# Editing a minibinder against TsaE

The target was the tRNA threonylcarbamoyladenosine biosynthesis protein TsaE from a Hydrogenedentes bacterium.

Target sequence: MSAATIQIQTSSPDETEALGEVLAAFIPSGTVVALYGNLAAGKTCLVHGFAKAFKVQEPVSSPTFTIVNEYHGTETLYHIDLYRLTTLGEIYDIGCEEYIDTPPGICLIEWAERAEVVLPASRVTIRMEHKGEDLRSITINTEAPLDEGWQEALQERFTQET

Starting binder sequence: SLRNFADTPLNQQVLVYFEKKFEKYAPYEGRIAANPRLQELLDQVREYYRRLQEGLYPSEEDYMREVAESIETQRAFRILAKRVYGI

Modelled complex:
């Protein structure tokens, strides 16, 4: 049986943030969440949702130049942006393997395709596709264990694509 | 019949990645040897490295599976090494 997959459509940044907030509640500490898609604003909206779920008070922004941001709430969020990664050797050199291996919190990785080969197999994958204006298609696939009820929670709150 | 993946760009990057890891842990050889599970994982990684250097696999699917398994084995080694020795 392949890991569970849900495909959801959102129609505003607020709705995408809400999706992140609902999903984050089911993601245990130590989980790596890989974010795919070309729309940085959409991925960062999802990260805002996670931050809201964990009551983070710090400003959230994409860490393109800092590589890793830490946000502190009821969980610690490690927000990584691999946009600048060009070789696998750089994963070692930039010092982010600790966050990818066993994060002491939840690790959110933007531009995860840059390090696909070295990402843990047991992870949550979120793929965002822009469908025009504020419409997004968001595919959530998990190879990591999530808390029970996450599929039902999403299905009750959001429009599911088929 | 086997296909040769040794000289592919991906394989060269994977080999370099493992070589950096061997270099990182070389100073800890004695501590690693003192932990049978760590030594077992290191031996498995070394065997994956040897096979990847040869680069001979029945298909691209078989090659990619071995790459993934080798990376996960190295991860298991790193996690245990950090837990046991803080390295």
């Amino acid at each position: 049986m392949s890991a569970a997959t849900i495909q959801i459509q959102t129609s505003s940044p607020d709705e995408t943030e809400a999706l992140g907030e609902v999903l984050a509640a089911f993601i245990p500490s130590g989980t790596v969440v890989a974010l795919y898609g070309n729309l940085a604003a959409g991925k960062t909206c999802l990260v805002h949702g996670f931050a809201k779920a964990f009551k983070v008070q710090e400003p959230v922004s994409s860490p393109t130049f800092t590589i890793v941001n830490e946000y502190h709430g009821t969980e610690t969020l490690y927000h990584i942006d691999l946009y600048r990664l060009t070789t696998l050797g750089e994963i070692y050199d930039i010092g982010c393997e600790e966050y990818i291996d066993t994060p002491p919190g939840i690790c959110l990785i933007e531009w995860a395709e840059r390090a696909e080969v070295v990402l843990p197999a047991s992870r949550v994958t979120i793929r965002m596709e822009h469908k025009g204006e504020d419409l997004r298609s968001i595919t959530i696939n998990t190879e990591a264990p999530l808390d029970e009820g996450w599929q039902e929670a999403l299905q009750e709150r959001f429009t599911q694509e088929t | 019949s086997l296909r040769n993946f040794a000289d592919t760009p991906l394989n060269q990057q994977v080999l370099v990645y493992f070589e950096k890891k061997f270099e990182k842990y070389a100073p800890y050889e004695g501590r690693i040897a003192a932990n049978p599970r760590l030594q077992e994982l290191l031996d498995q990684v070394r065997e994956y490295y040897r096979r990847l250097q040869e680069g001979l696999y029945p298909s691209e699917e078989d090659y990619m599976r071995e790459v993934a398994e080798s990376i996960e084995t190295q991860r298991a080694f790193r996690i245990l090494a950090k837990r046991v020795y803080g390295i």

All structures and outcomes described here were computed, and none was measured by experiment.

## Trial 1: K20Q

K20, in binder helix 1, formed a salt bridge with target D93. Replacing it with glutamine left predicted binding essentially unchanged, so the starting design remained the reference, the best design so far. Q20 only grazed target G89, suggesting that the salt bridge contributed little.

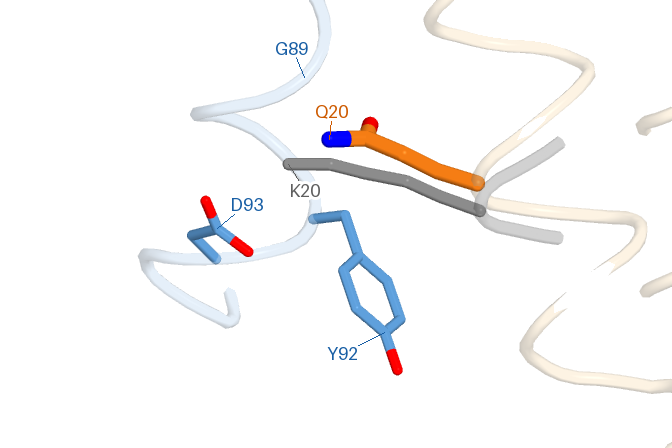
K20Q near target G89, Y92 and D93, with the old side chain in gray, the new one in orange and target residues in blue. In every panel, a dashed line is a polar contact in that particular model; the description keeps to bonds found in a majority of the models.

## Trial 2: Q13W+E72Y

In binder helix 1, Q13 lay against target L88 and hydrogen-bonded to its backbone; in helix 4, E72 hydrogen-bonded to the backbone of target A121. Predicted binding was greatly reduced, and the variant could not be placed reliably. Bulky rings may have disrupted these backbone bonds, but either edit could have been responsible.

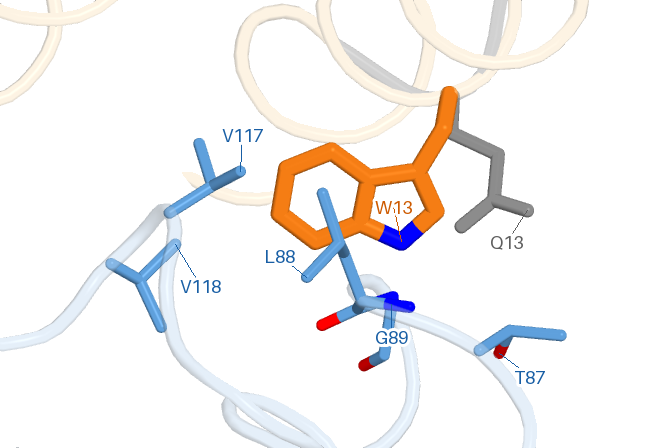
Q13W overlaid on the reference pose, near target T87, L88 and V118.

## Trial 3: Y17D

Y17, in binder helix 1, rested against target L88 and V118 and hydrogen-bonded to E97. With aspartate there, predicted binding was sharply reduced and the pose became uncertain. A short, charged side chain probably could not cover the hydrophobic pair, and may also have repelled E97.

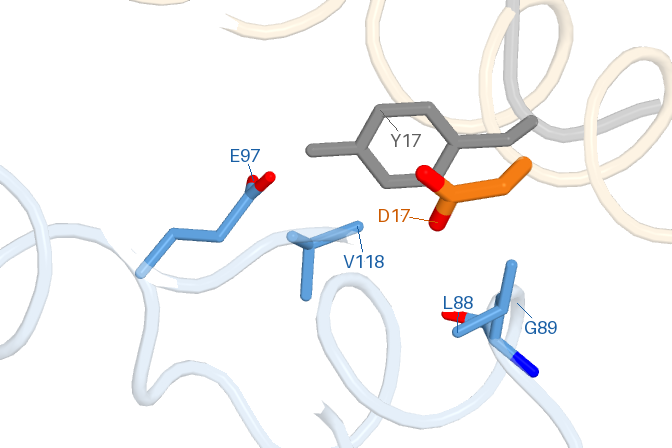
Y17D overlaid on the reference pose, near target L88, E97 and V118.

## Trial 4: Y17M+R75V

These edits replaced binder Y17, which touched target L88, V118 and E97, and R75 in helix 4. The arginine formed a salt bridge with target D101, hydrogen-bonded to the V118 backbone and leaned on P120. Predicted binding was much reduced, with no dependable pose. Neither replacement side chain could donate a hydrogen bond or cover as much surface, though their effects could not be separated.

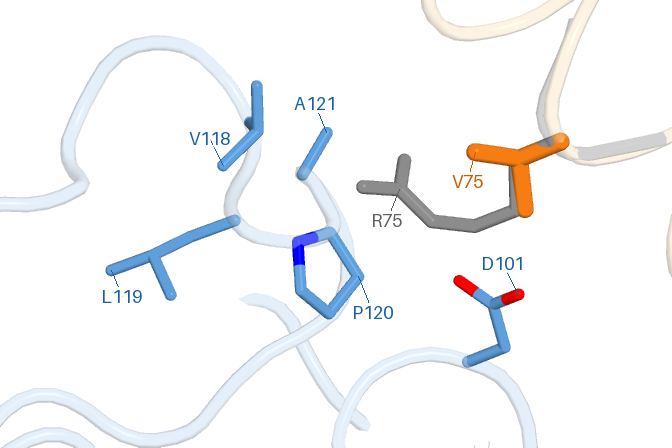
R75V overlaid on the reference pose, near target D101, V118 and P120.

## Trial 5: K20L

Leucine replaced binder K20, the partner of target D93. Predicted binding was about the same, and the edit was not kept. L20 settled against target Y92, which gained contact with binder K21 and lost it with K24. As with glutamine, the salt bridge appeared dispensable, and the new hydrophobic contact brought no net benefit.

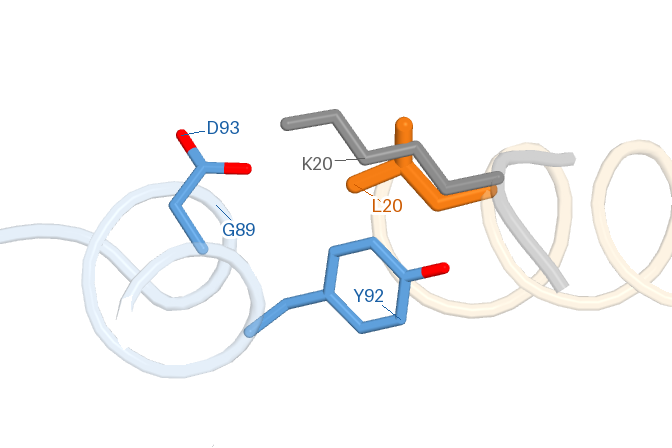
K20L near target G89, Y92 and D93.

## Trial 6: R75Q

Binder R75, which linked target D101, V118 and P120, became glutamine. This single edit greatly reduced predicted binding and left the binder's placement unresolved. Glutamine can donate hydrogen bonds, but it probably lacked the reach and breadth to span the gap between the target's helix and loop.

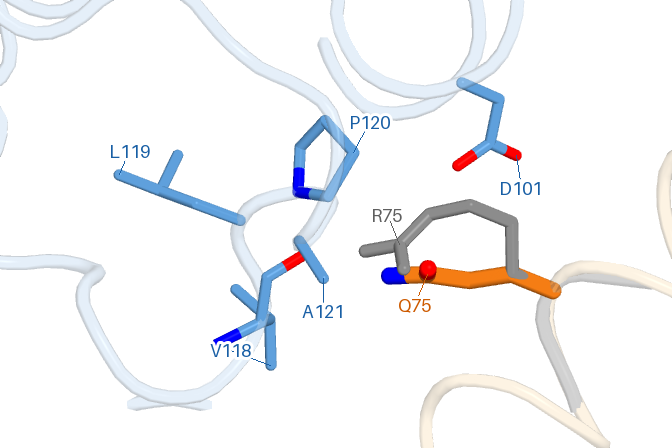
R75Q overlaid on the reference pose, near target D101, V118 and P120.

## Trial 7: Y17Q

Glutamine took the place of binder Y17 beside target L88, V118 and E97. Predicted binding was reduced, though less severely than with aspartate, and the pose was again unreliable. Together, these results suggested that the site needed the ring's broad hydrophobic surface and tolerated negative charge especially poorly.

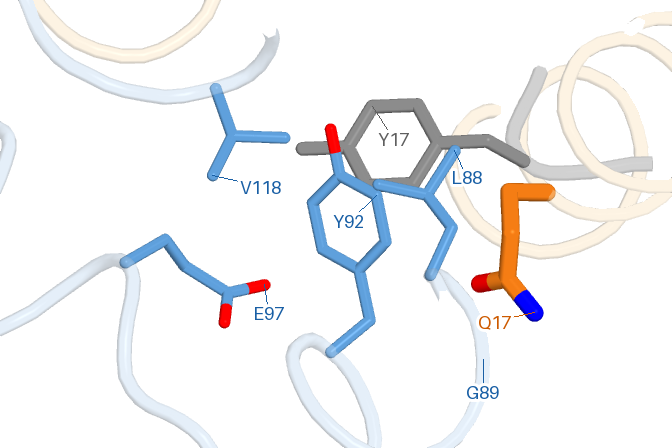
Y17Q near target L88, Y92, E97 and V118.

## Trial 8: I71M+R75Y

Both edits lay in binder helix 4, where I71 touched target V117 and V118, and R75 engaged D101, V118 and P120. Predicted binding was greatly improved, and this variant became the reference.

M71 retained contact with V118 alone. Y75 gave up the salt bridge but lay against target D101, L119 and P120, hydrogen-bonding to the backbones of V118 and L119. Binder Y17 gained contact with target I91 and Y92, and binder K20 with Y92, while target E97 lost its polar bonds to binder Y17, K21 and R78. Closer packing and backbone bonding may have outweighed these losses. Tyrosine plausibly supplied the reach that valine and glutamine lacked, but neither edit was tested alone.

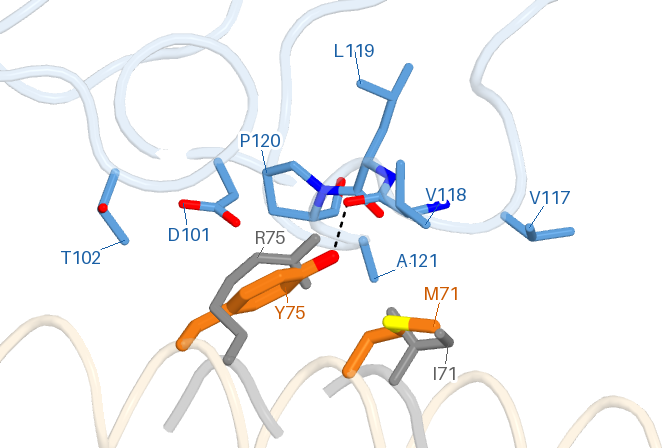
I71M+R75Y near target D101, V117, V118, L119 and P120.

## Trial 9: K21Y+R78F

Binder K21, in helix 1, brushed target Y92, while R78, in helix 4, lay along target E97 and E98 and paired with D101. The two substitutions strongly reduced predicted binding, and no trustworthy pose emerged. Phenylalanine seemed a poor match for this acidic patch, although K21Y may also have contributed.

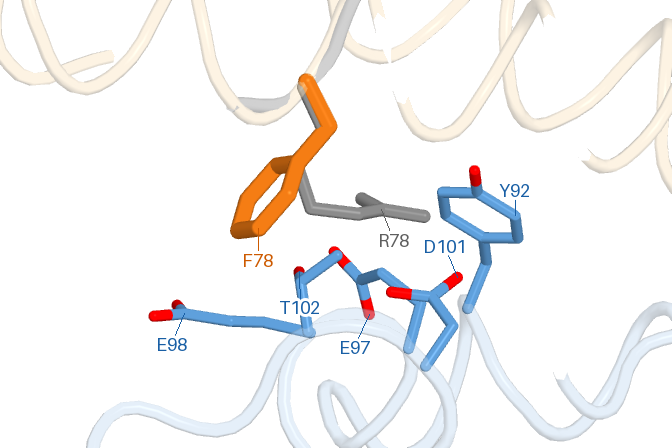
R78F overlaid on the reference pose, near target E97, E98 and D101.

## Trial 10: Y85L

Y85, near the end of binder helix 4, had no persistent contact with the target. Leucine improved predicted binding, and the edit joined I71M+R75Y in the new reference. L85 made no lasting contact either, so the contacts did not explain the gain. An effect on the binder's own helix was possible.

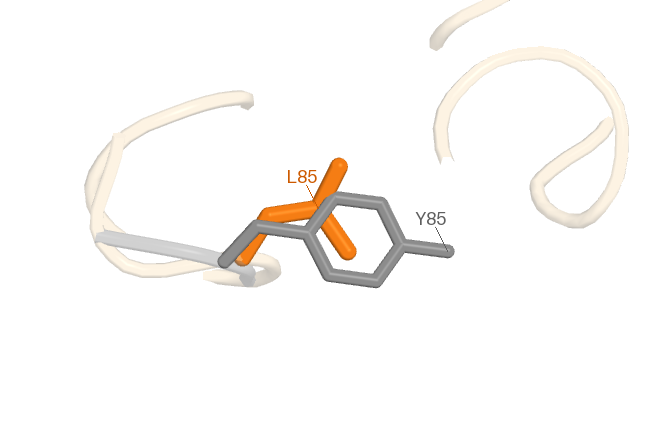
Y85L, with no target residue close enough to be drawn.

## Trial 11: L10E+K20T

In binder helix 1, L10 touched target V117, and K20 lay against target G89 and Y92 while pairing with D93. Predicted binding was heavily reduced, and the pose was doubtful. Earlier tolerance at position 20 cast suspicion on the charge introduced beside V117. However, the reference had since changed, and threonine is poorly suited to helices, so either edit could have mattered.

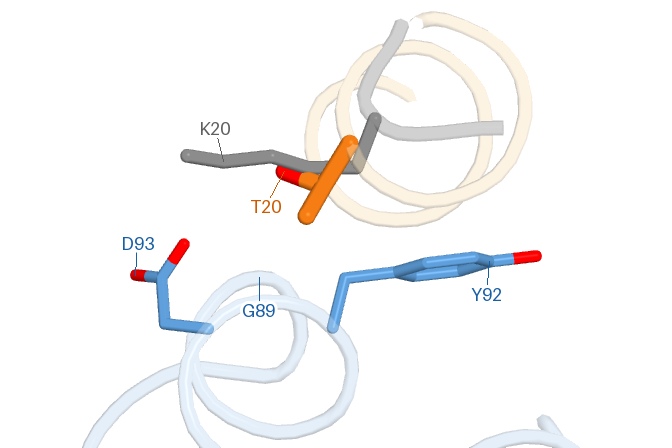
K20T overlaid on the reference pose, near target G89, Y92 and D93.

## Trial 12: Q74L

Q74, in binder helix 4, made only glancing contact with target Y92. Changing it to leucine greatly reduced predicted binding and left no reliable arrangement of the complex. So faint an original contact did not account for an effect this large.

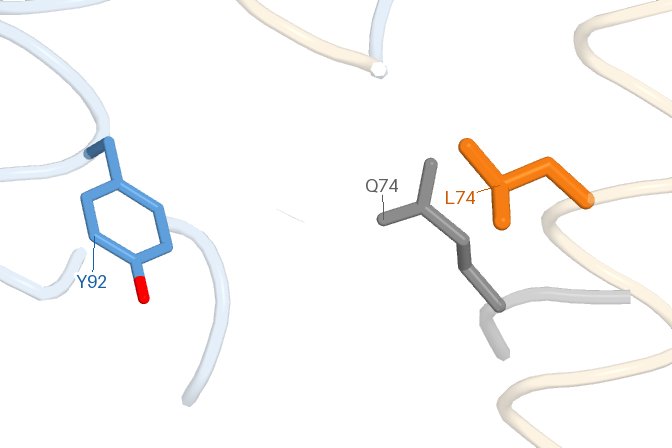
Q74L near target Y92.

## Trial 13: E72I+R78K

Binder E72 hydrogen-bonded to the backbone of target A121, and binder R78 touched target E97 and E98 while pairing with D101. Predicted binding was far lower, with the binder's position uncertain. Isoleucine's side chain cannot hydrogen-bond, and lysine preserves the charge but lacks arginine's broad, flat tip. Either loss could have been responsible.

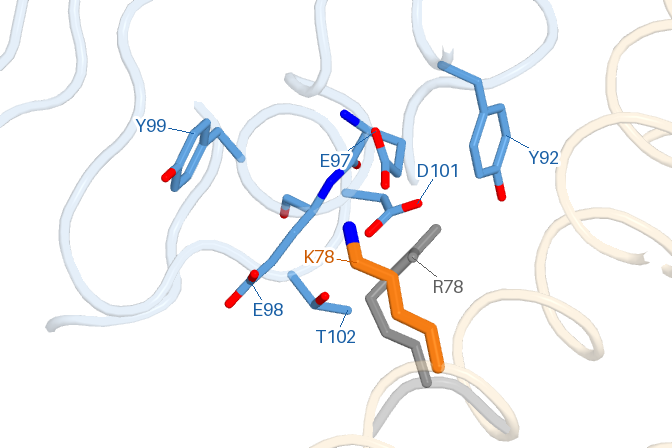
R78K overlaid on the reference pose, near target E97, E98 and D101.

## Trial 14: E72D

This edit shortened binder E72, the partner of the target A121 backbone, by one carbon. Predicted binding was greatly reduced. D72 scarcely reached A121 and lost the hydrogen bond, and a new contact between binder R78 and target T102 did not compensate. Because the charge was preserved, length appeared important, consistent with the losses in variants carrying tyrosine or isoleucine, which also removed this bond's acceptor.

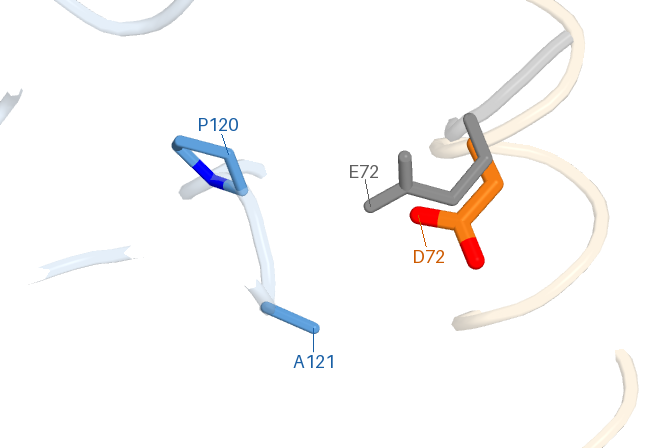
E72D near target P120 and A121.

## Trial 15: Q74Y

Tyrosine replaced binder Q74 at the edge of target Y92. A large reduction in predicted binding followed, without a credible pose. As with leucine, the contacts offered no explanation, though the position may have required a slender, polar side chain.

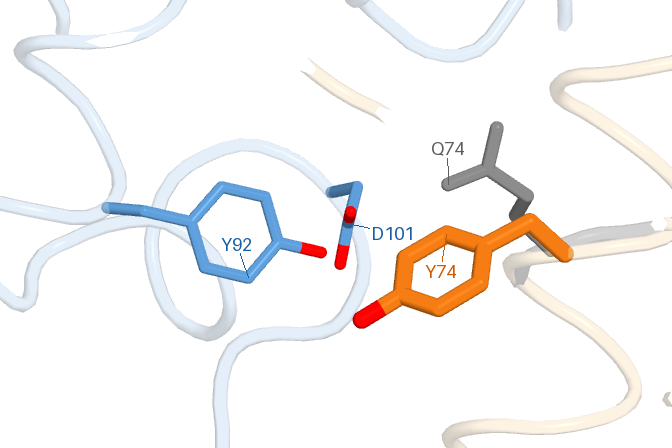
Q74Y overlaid on the reference pose, near target Y92 and D101.

## Trial 16: K21I+M71Y

Binder K21 now rested against target Y92, and binder M71 against target V118. Together the edits sharply reduced predicted binding and made the pose unreliable. A rigid ring may not have fitted where isoleucine and methionine had, but the loss of lysine near the target's acidic residues was another possible cause.

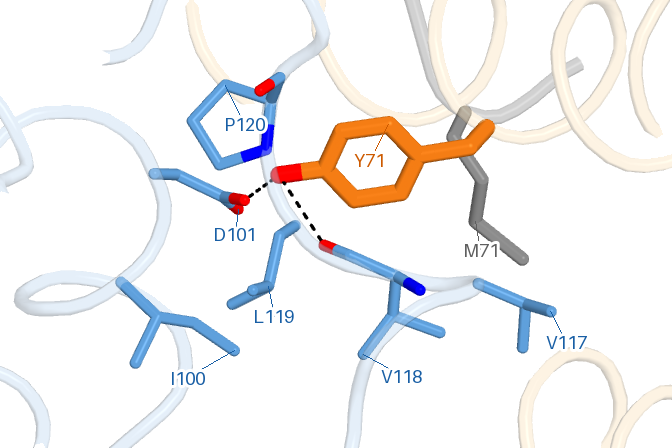
M71Y near target D101, V117 and V118.

## Trial 17: V67L+K82Q

In binder helix 4, V67 lightly touched target V117, and K82 formed a salt bridge with target E98. Predicted binding was much reduced. L67 made fuller contact with V117, whereas Q82 no longer engaged the target consistently. The lost salt bridge was a plausible cause, although crowding by leucine could not be excluded.

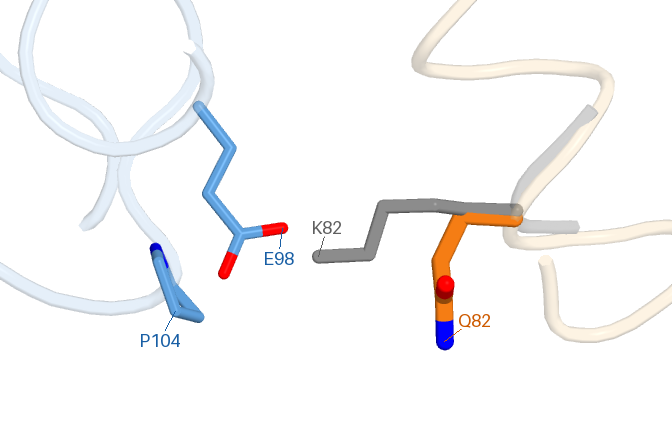
K82Q near target E98 and P104.

## Trial 18: K24E

K24, in binder helix 1, lay against target Y92 and formed a salt bridge with E97. Reversing its charge greatly reduced predicted binding, and the binder could not be positioned with confidence. Glutamate probably turned the attraction to E97 into repulsion.

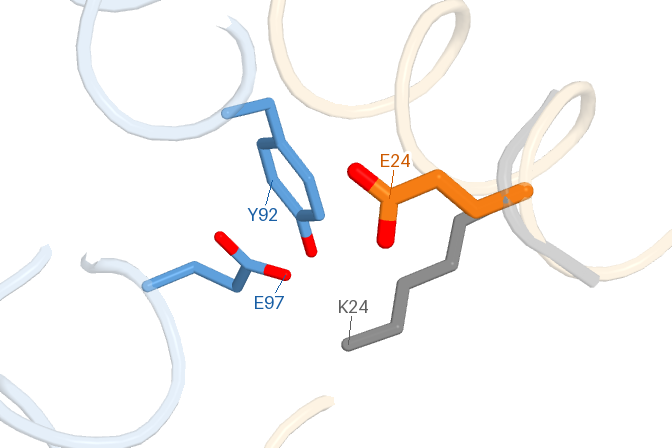
K24E overlaid on the reference pose, near target Y92 and E97.

## The best design and the target's preferences

The best design carried I71M+R75Y+Y85L. Its interface was modelled with confidence, and its predicted binding was greatly improved over the start.

Final binder sequence: SLRNFADTPLNQQVLVYFEKKFEKYAPYEGRIAANPRLQELLDQVREYYRRLQEGLYPSEEDYMREVAESMETQYAFRILAKRVLGI

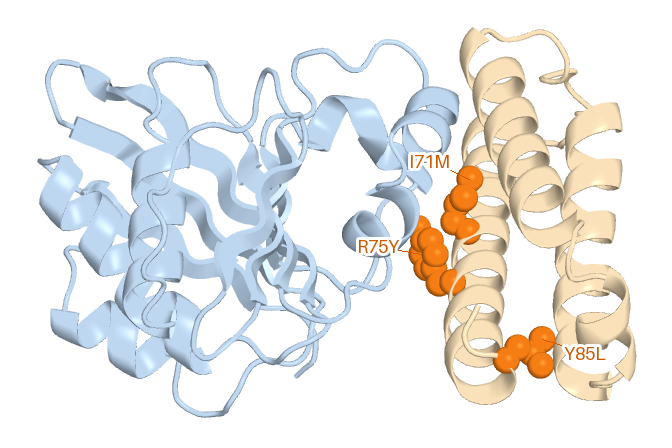
The final complex, with the target in pale blue, the binder in pale orange and side chains differing from the start as orange spheres.

The predictions favored broad side chains at the heart of the interface: binder Y17 over target L88, I91, Y92 and V118, and binder Y75, paired with M71, against the target stretch from V118 to P120. Binder L10 and I79 added hydrophobic contacts with target V117 and T102. Backbone hydrogen bonds ran from binder Q13 to target L88 and from binder E72 to target A121, the latter apparently needing glutamate's full length.

Positive side chains were favored opposite target E97, D101 and E98, supplied by binder K24, R78 and K82, although only K24 was tested alone. Binder position 20 tolerated losing its charge in the starting design. Glutamine was preferred at 74 and leucine at 85, for reasons the contacts did not reveal.

The predictions argued against smaller polar residues at binder positions 17 and 75, a shortened side chain at 72, leucine or tyrosine at 74, and negative charge facing the target's acidic patch.